The target is Flagellar assembly protein H from Eubacteriales.

Target sequence: MVLEGFDQEAYEKAMKKEGYEDGYQDGKKEEQERGICGLIHSLKEFDIPKGQILQKLQDTYELTEEEARGCIEKYW

Starting nanobody (both chains are numbered sequentially): QVQLQESGGGLVQAGGSLRLSCAASGITLRDVPAAWYRQTPGKQRERIAIIQIDGRTNYVDSVKGRFTISRDDAKNTMYLQMNSLIPEDTAVYYCNLADISGPRVDQFWGRGTQVTVSS

Computed backbone of the complex, before any changes:
């Protein structure tokens, strides 16, 4: 439905901007997950003890200990 | 600027010994994991020994009991003592440092030194 006086171009631009912001936040979460996975794998490759990896994840990504343990369990 | 220089390679008879050195500049060896890798033609580079920041060491089975990794913090130099050498140890040997202080692991490599073990 297109109403007289309705700015179709402005509406579509607003919807595109909203979709961009959602995609940006999703991409940011995915980038962080890739970074966490890569860091775990690299440190594991160099035989870094899990306790040090745990601390490194907390410091690098500002994770709680519980969150960092979950990441190690998920990506080990 | 990080630089690594291997030395001590050469030709040695089977059963013999060599000591490889890796002098580092631009990075403090004690602050990072350090390792020796080797590569033979047609094969992938493999890590054969590693020394951790706390001094713990690990070796691949093929060199355990024959090779010893160590470091001298005062000289900022890492070593690989290679005893009871066999022809299968013939390879280019590389030193490696892994800087784990940042959000990613940054690796640094030497240019390599050839070790040739003759029968």

All structures here are computed, and the effect of each swap is judged from a predicted interface, not measured.

## Mutant 1: P33→Y/Q107→D

This pair is predicted to impair binding relative to the starting design, which serves as the template. In the template, CDR1 residue P33 grazes target I48, and CDR3 residue Q107 rests against target F46. The mutant cannot be placed reliably on the target. A bulky ring near I48 or a charge beside F46 could be responsible, but the effects are not separable.

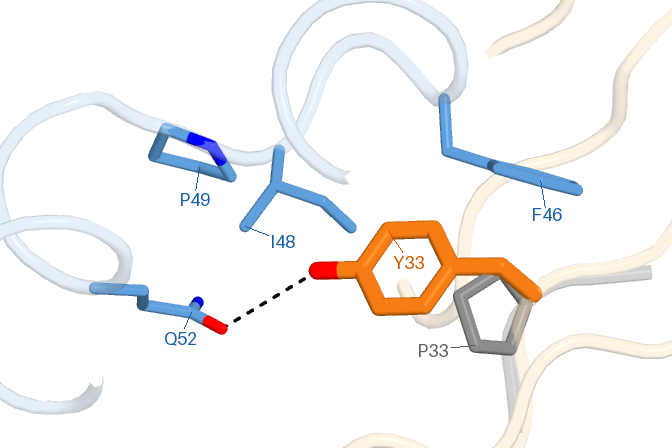
P33→Y near target F46, I48, P49 and Q52, with the old side chain in gray, the new one in orange and target residues in blue. Here and below, any dashes link polar atoms that lie close in one sampled model; a bond that most other predictions lack is treated as absent in the text.

## Mutant 2: G102→F

With G102→F, the modelled interface deteriorates. G102 in CDR3 forms a backbone hydrogen bond to target K56, whereas the mutant has no dependable pose. Glycine permits backbone shapes and close approaches that other residues do not, and the loop may need that freedom.

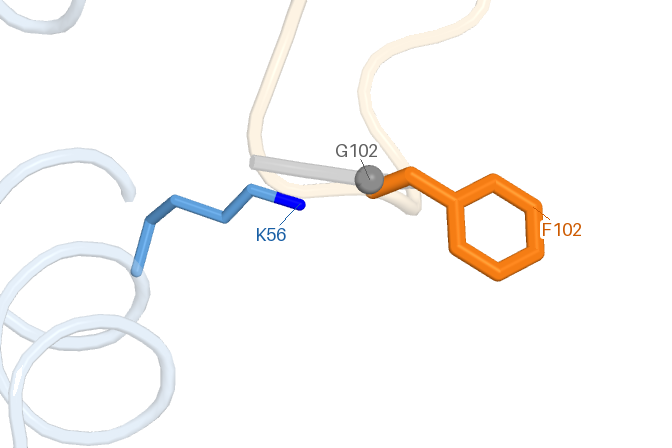
G102→F beside target K56.

## Mutant 3: R56→T

Predicted affinity is essentially unchanged by R56→T. The CDR2 arginine only brushes target D47 and P49, and threonine makes no persistent contact. Despite the nearby acidic residue, the positive charge appears to contribute little. The template keeps R56.

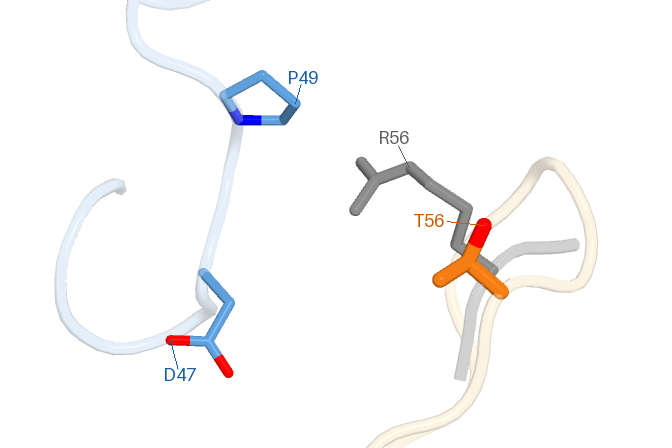
R56→T near target D47 and P49.

## Mutant 4: N96→F/V105→T

These CDR3 swaps give lower predicted affinity, and the binding pose becomes uncertain. In the template, N96 lies at the edge of target F46, while V105 nestles against target S42, L43 and F46. Threonine resembles valine in shape but brings a hydroxyl to a largely nonpolar patch. The added ring at binder position 96 could equally crowd F46.

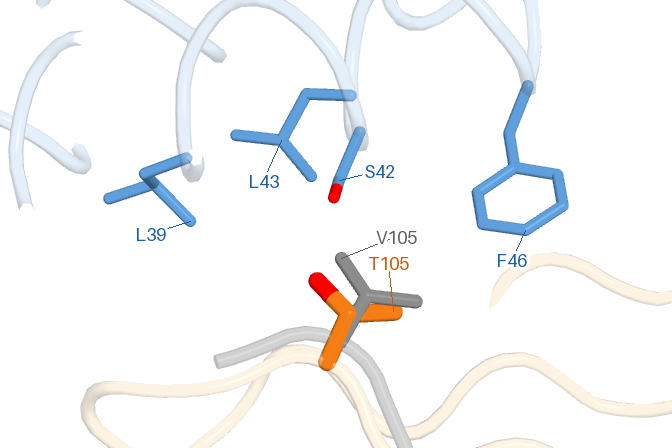
V105→T with target L39, S42, L43 and F46.

## Mutant 5: P103→F/D106→I

The modelled interface improves with this CDR3 pair. P103 makes only glancing contact with target L39, T60 and Y61, whereas F103 lies against T60 and Y61. Neither aspartate nor isoleucine at binder position 106 engages the target consistently. The added aromatic packing is the likelier explanation, although neither swap is tested alone. Both enter the template, in which binder R56 now also rests on target P49.

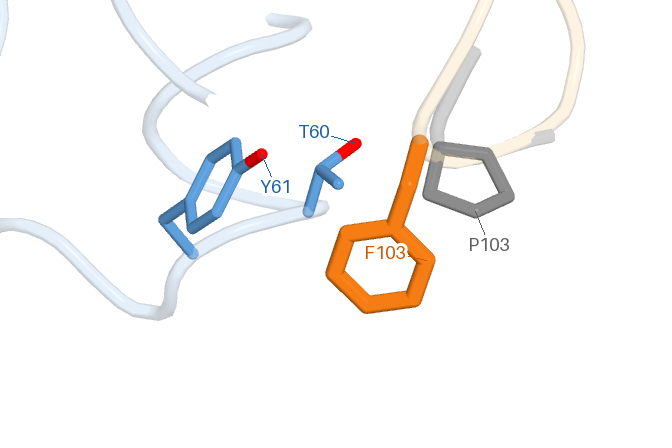
P103→F beside target T60 and Y61.

## Mutant 6: Q52→W/R56→I

Predicted affinity is much lower after these CDR2 swaps. Binder Q52 had been hydrogen-bonded to the backbone of target F46, with R56 against target P49, and the mutant has no well-defined placement. Because R56 was replaceable earlier, suspicion falls on tryptophan, which probably cannot reproduce the geometry of the glutamine's bond. The pairing leaves this unconfirmed.

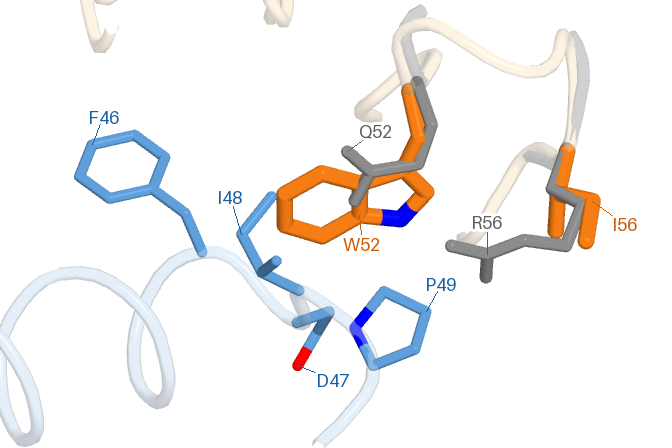
Q52→W/R56→I, laid onto the template's pose, with target F46, D47, I48 and P49.

## Mutant 7: V105→Y

On its own, V105→Y is predicted to impair binding severely. Valine fits against target S42, L43 and F46, but with tyrosine no trustworthy complex emerges. The space against this helix seems too tight for a large ring with a polar tip.

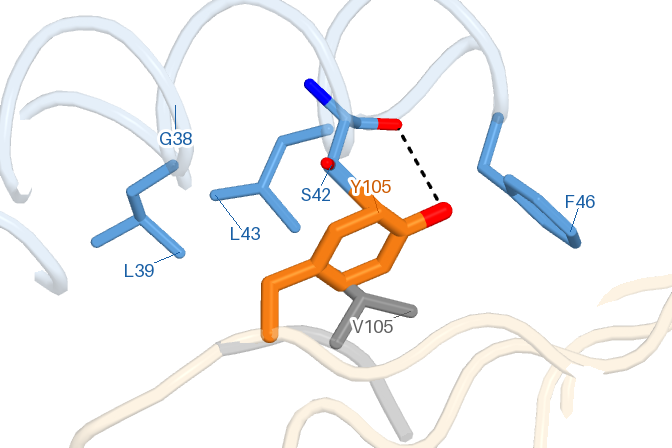
V105→Y with target G38, L39, S42, L43 and F46.

## Mutant 8: I100→Q/V105→K

The modelled interface deteriorates sharply with this pair, and its geometry is no longer resolved. In the template, I100 contacts target L43 and bonds through its backbone to target K56, while V105 covers target S42, L43 and F46. Placing an amide and a charge against this hydrophobic surface is probably costly, though the share of each is unknown.

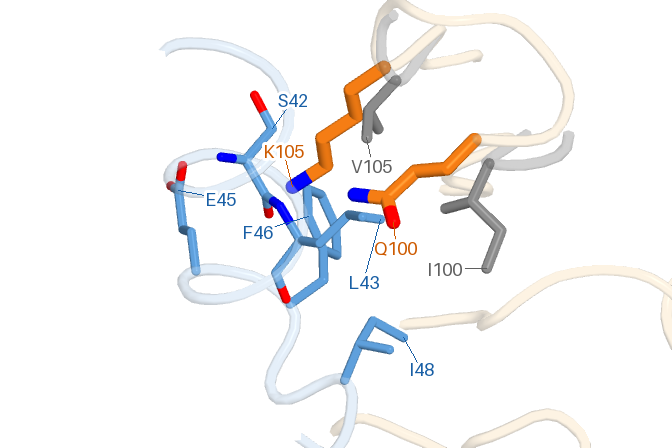
I100→Q/V105→K, laid onto the template's pose, with target S42, L43, E45, F46 and I48.

## Mutant 9: R56→K

R56→K makes no appreciable difference to predicted binding. Lysine keeps the charge but gives up the arginine's contact with target P49. As with threonine, losing that contact seems to cost little, and the template stays as it is.

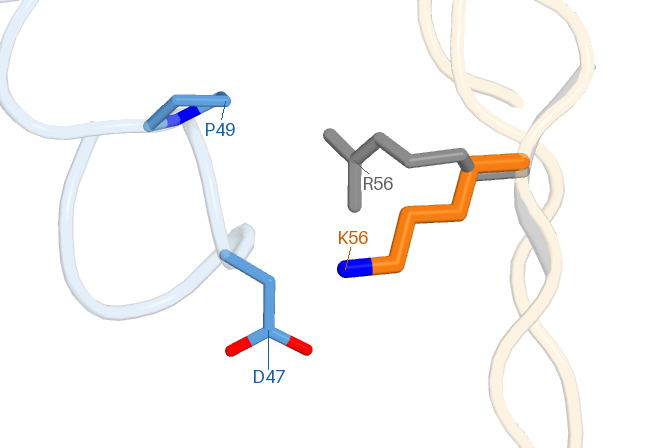
R56→K near target D47 and P49.

## Mutant 10: P33→V

P33→V is predicted to improve binding greatly. Proline skims target I48, and valine lightly touches both F46 and I48. So small a change in contacts does not account for the size of the gain. A compact, branched side chain may suit this hydrophobic edge, or removing proline may let the neighbouring backbone settle. V33 joins F103 and I106 in the template, where binder I100 now also reaches target I48.

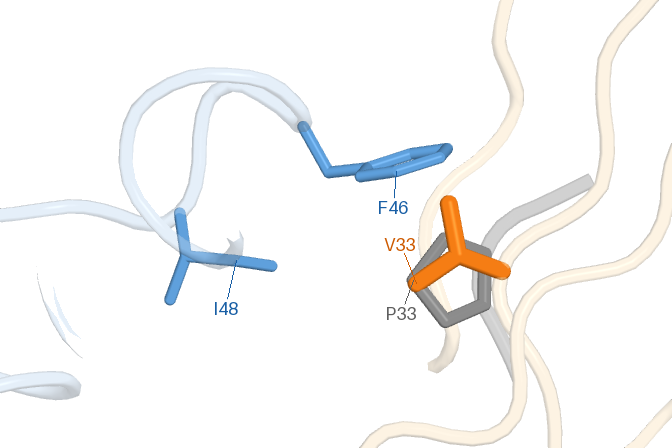
P33→V beside target F46 and I48.

## Mutant 11: G102→K

Predicted affinity is lower with G102→K. The backbone hydrogen bond to target K56 survives, but the adjacent binder F103 loses its contact with target Y61. Repulsion between the lysines is possible. However, uncharged phenylalanine was also unfavorable here, which suggests that adding a side chain disturbs the loop.

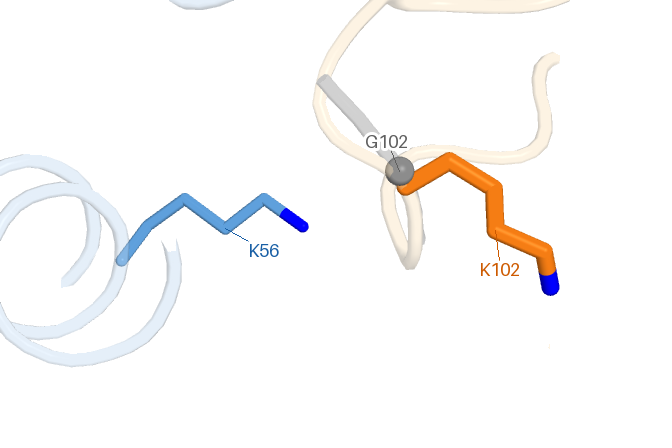
G102→K beside target K56.

## Mutant 12: F103→Y/R104→Q

The modelled interface holds steady under these CDR3 swaps. Y103 lies against target T60 and Y61 just as F103 does, and binder residue 104 remains at the fringe of target L39. Either aromatic ring apparently serves, and the arginine's charge seems dispensable. Neither swap is carried forward.

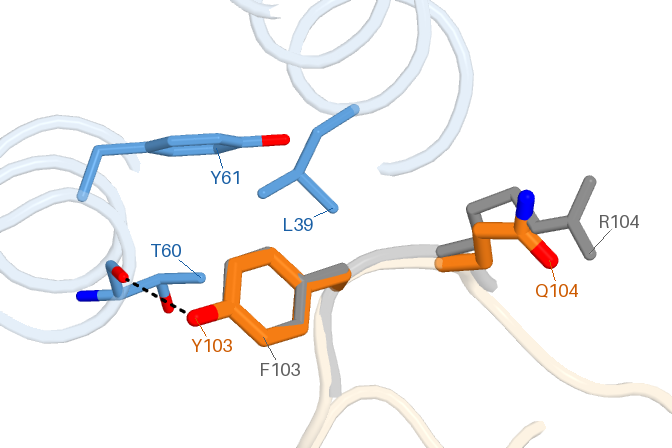
F103→Y/R104→Q with target L39, T60 and Y61.

## Mutant 13: Q52→N/V105→I

Although both swaps are conservative, they are predicted to impair binding heavily. I105 retains valine's contacts with target S42, L43 and F46. The shorter binder N52 loses the hydrogen bond to the target F46 backbone and only grazes target D47, I48, P49 and Q52. Elsewhere, binder D54 gains a hydrogen bond to target Q52, and binder R56 leaves target P49. The lost backbone bond is a plausible cause, but crowding by isoleucine cannot be excluded.

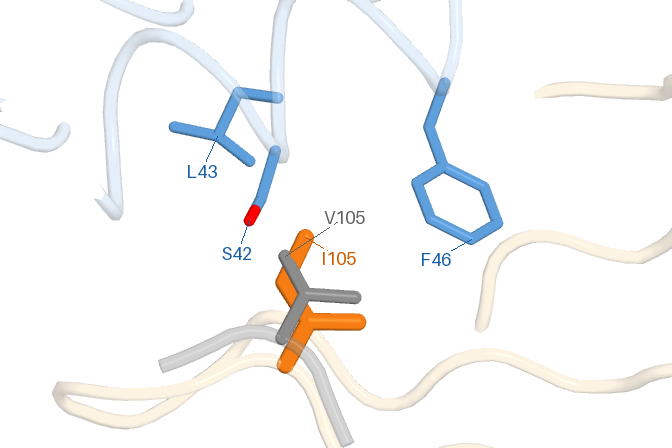
V105→I with target S42, L43 and F46.

## Mutant 14: I100→M

With I100→M, predicted affinity stays about level. Methionine preserves the packing with target L43 and I48 and the backbone bond to target K56, and it also reaches target F46. The site appears to accept either hydrophobic shape without rewarding the extra contact. I100 remains in the template.

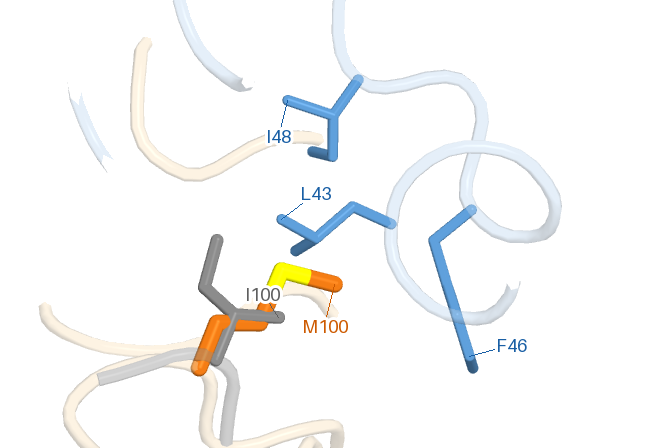
I100→M with target L43, F46 and I48.

## Mutant 15: D54→Y/G102→F

This combination makes the modelled interface deteriorate markedly. D54 in CDR2 is just within reach of target Q52, whereas Y54 finds no lasting partner. F102 keeps the backbone bond to target K56, but binder F103 comes away from target T60 and Y61, and binder R56 from target P49. This echoes mutant 11 and suggests that a side chain at position 102 displaces the neighbouring ring. The contribution of D54→Y is unresolved.

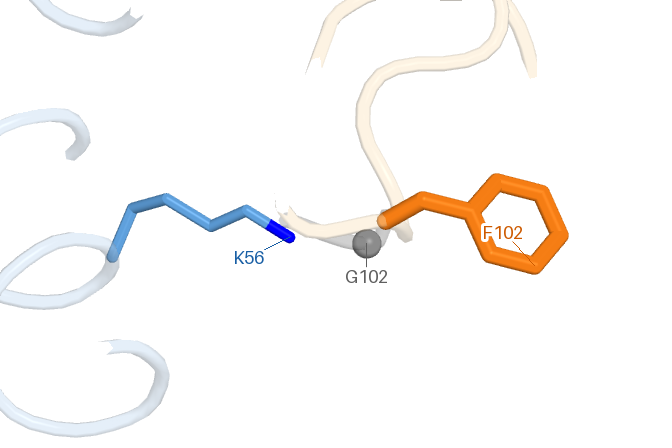
G102→F beside target K56, with the template laid onto the mutant's pose.

## Mutant 16: I50→L

I50→L is predicted to leave binding much as it was. Both residues at this CDR2 position lean on target F46. Binder Q52 gains a hydrogen bond to the backbone of target D47, while binder R56 loses contact with target P49. Either aliphatic side chain seems adequate, and the template keeps isoleucine.

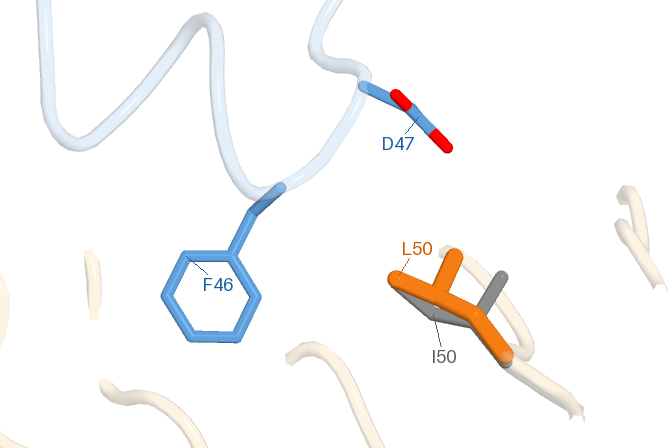
I50→L near target F46 and D47.

## Mutant 17: T28→L

Predicted affinity barely moves with T28→L. Neither residue at this CDR1 position makes sustained contact with the target, so the added hydrophobic surface presumably has nothing to meet. The swap is not retained.

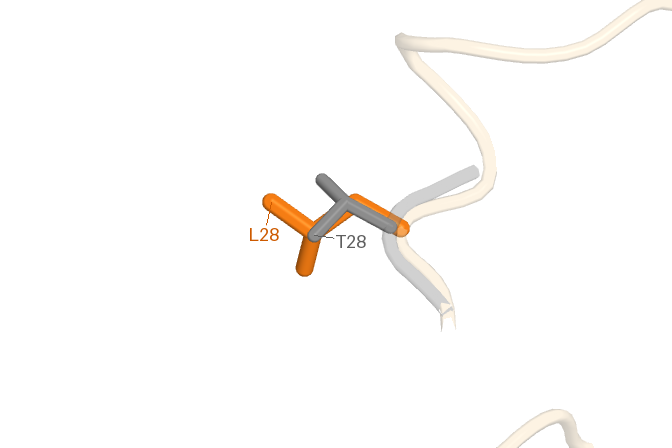
T28→L, with no target residue close enough to be drawn.

## Final design and target preferences

The best design is mutant 10, which carries P33→V/P103→F/D106→I. Its predicted affinity is much higher than that of the starting nanobody, and its interface is modelled with moderate confidence.

Final sequence: QVQLQESGGGLVQAGGSLRLSCAASGITLRDVVAAWYRQTPGKQRERIAIIQIDGRTNYVDSVKGRFTISRDDAKNTMYLQMNSLIPEDTAVYYCNLADISGFRVIQFWGRGTQVTVSS

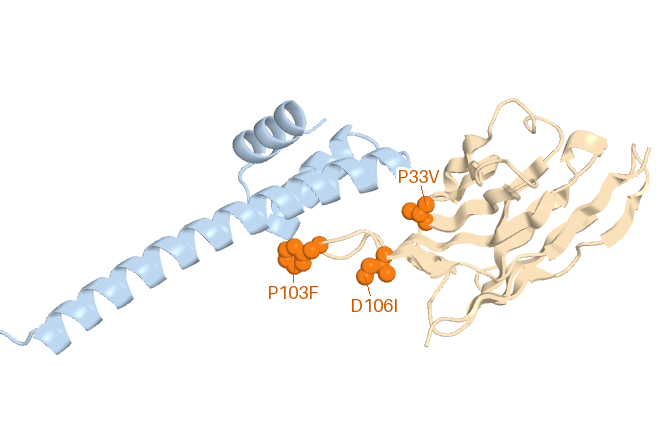
The final complex, with the target in pale blue, the binder in pale orange and side chains that differ from the start as orange spheres.

The predictions favor a close-fitting, largely nonpolar surface around target F46 and neighbouring L43 and I48. Binder I50, A98, V105 and Q107 surround F46, and I100 covers L43 and I48. Leucine is tolerated at binder position 50 and methionine at 100. Valine is clearly preferred to proline at 33, and it is the safest choice at 105, where every mutant tried fares worse, though only tyrosine is tested alone. An aromatic ring at 103, either phenylalanine or tyrosine, suits target T60 and Y61.

Polar contacts border this patch. Binder Q52 bonds to the target F46 backbone, and the backbone of binder residues 100 to 102 engages target K56. Framework R47, never varied, bonds to the target E45 backbone and forms a salt bridge with target D47.

The models favor keeping glutamine at binder position 52 and glycine at 102, while positions 28, 56 and 104 look permissive. They argue against bulk at 102 or 105 and, less directly, against shortening or enlarging Q52 and placing charged groups against the target's L43 and F46 patch.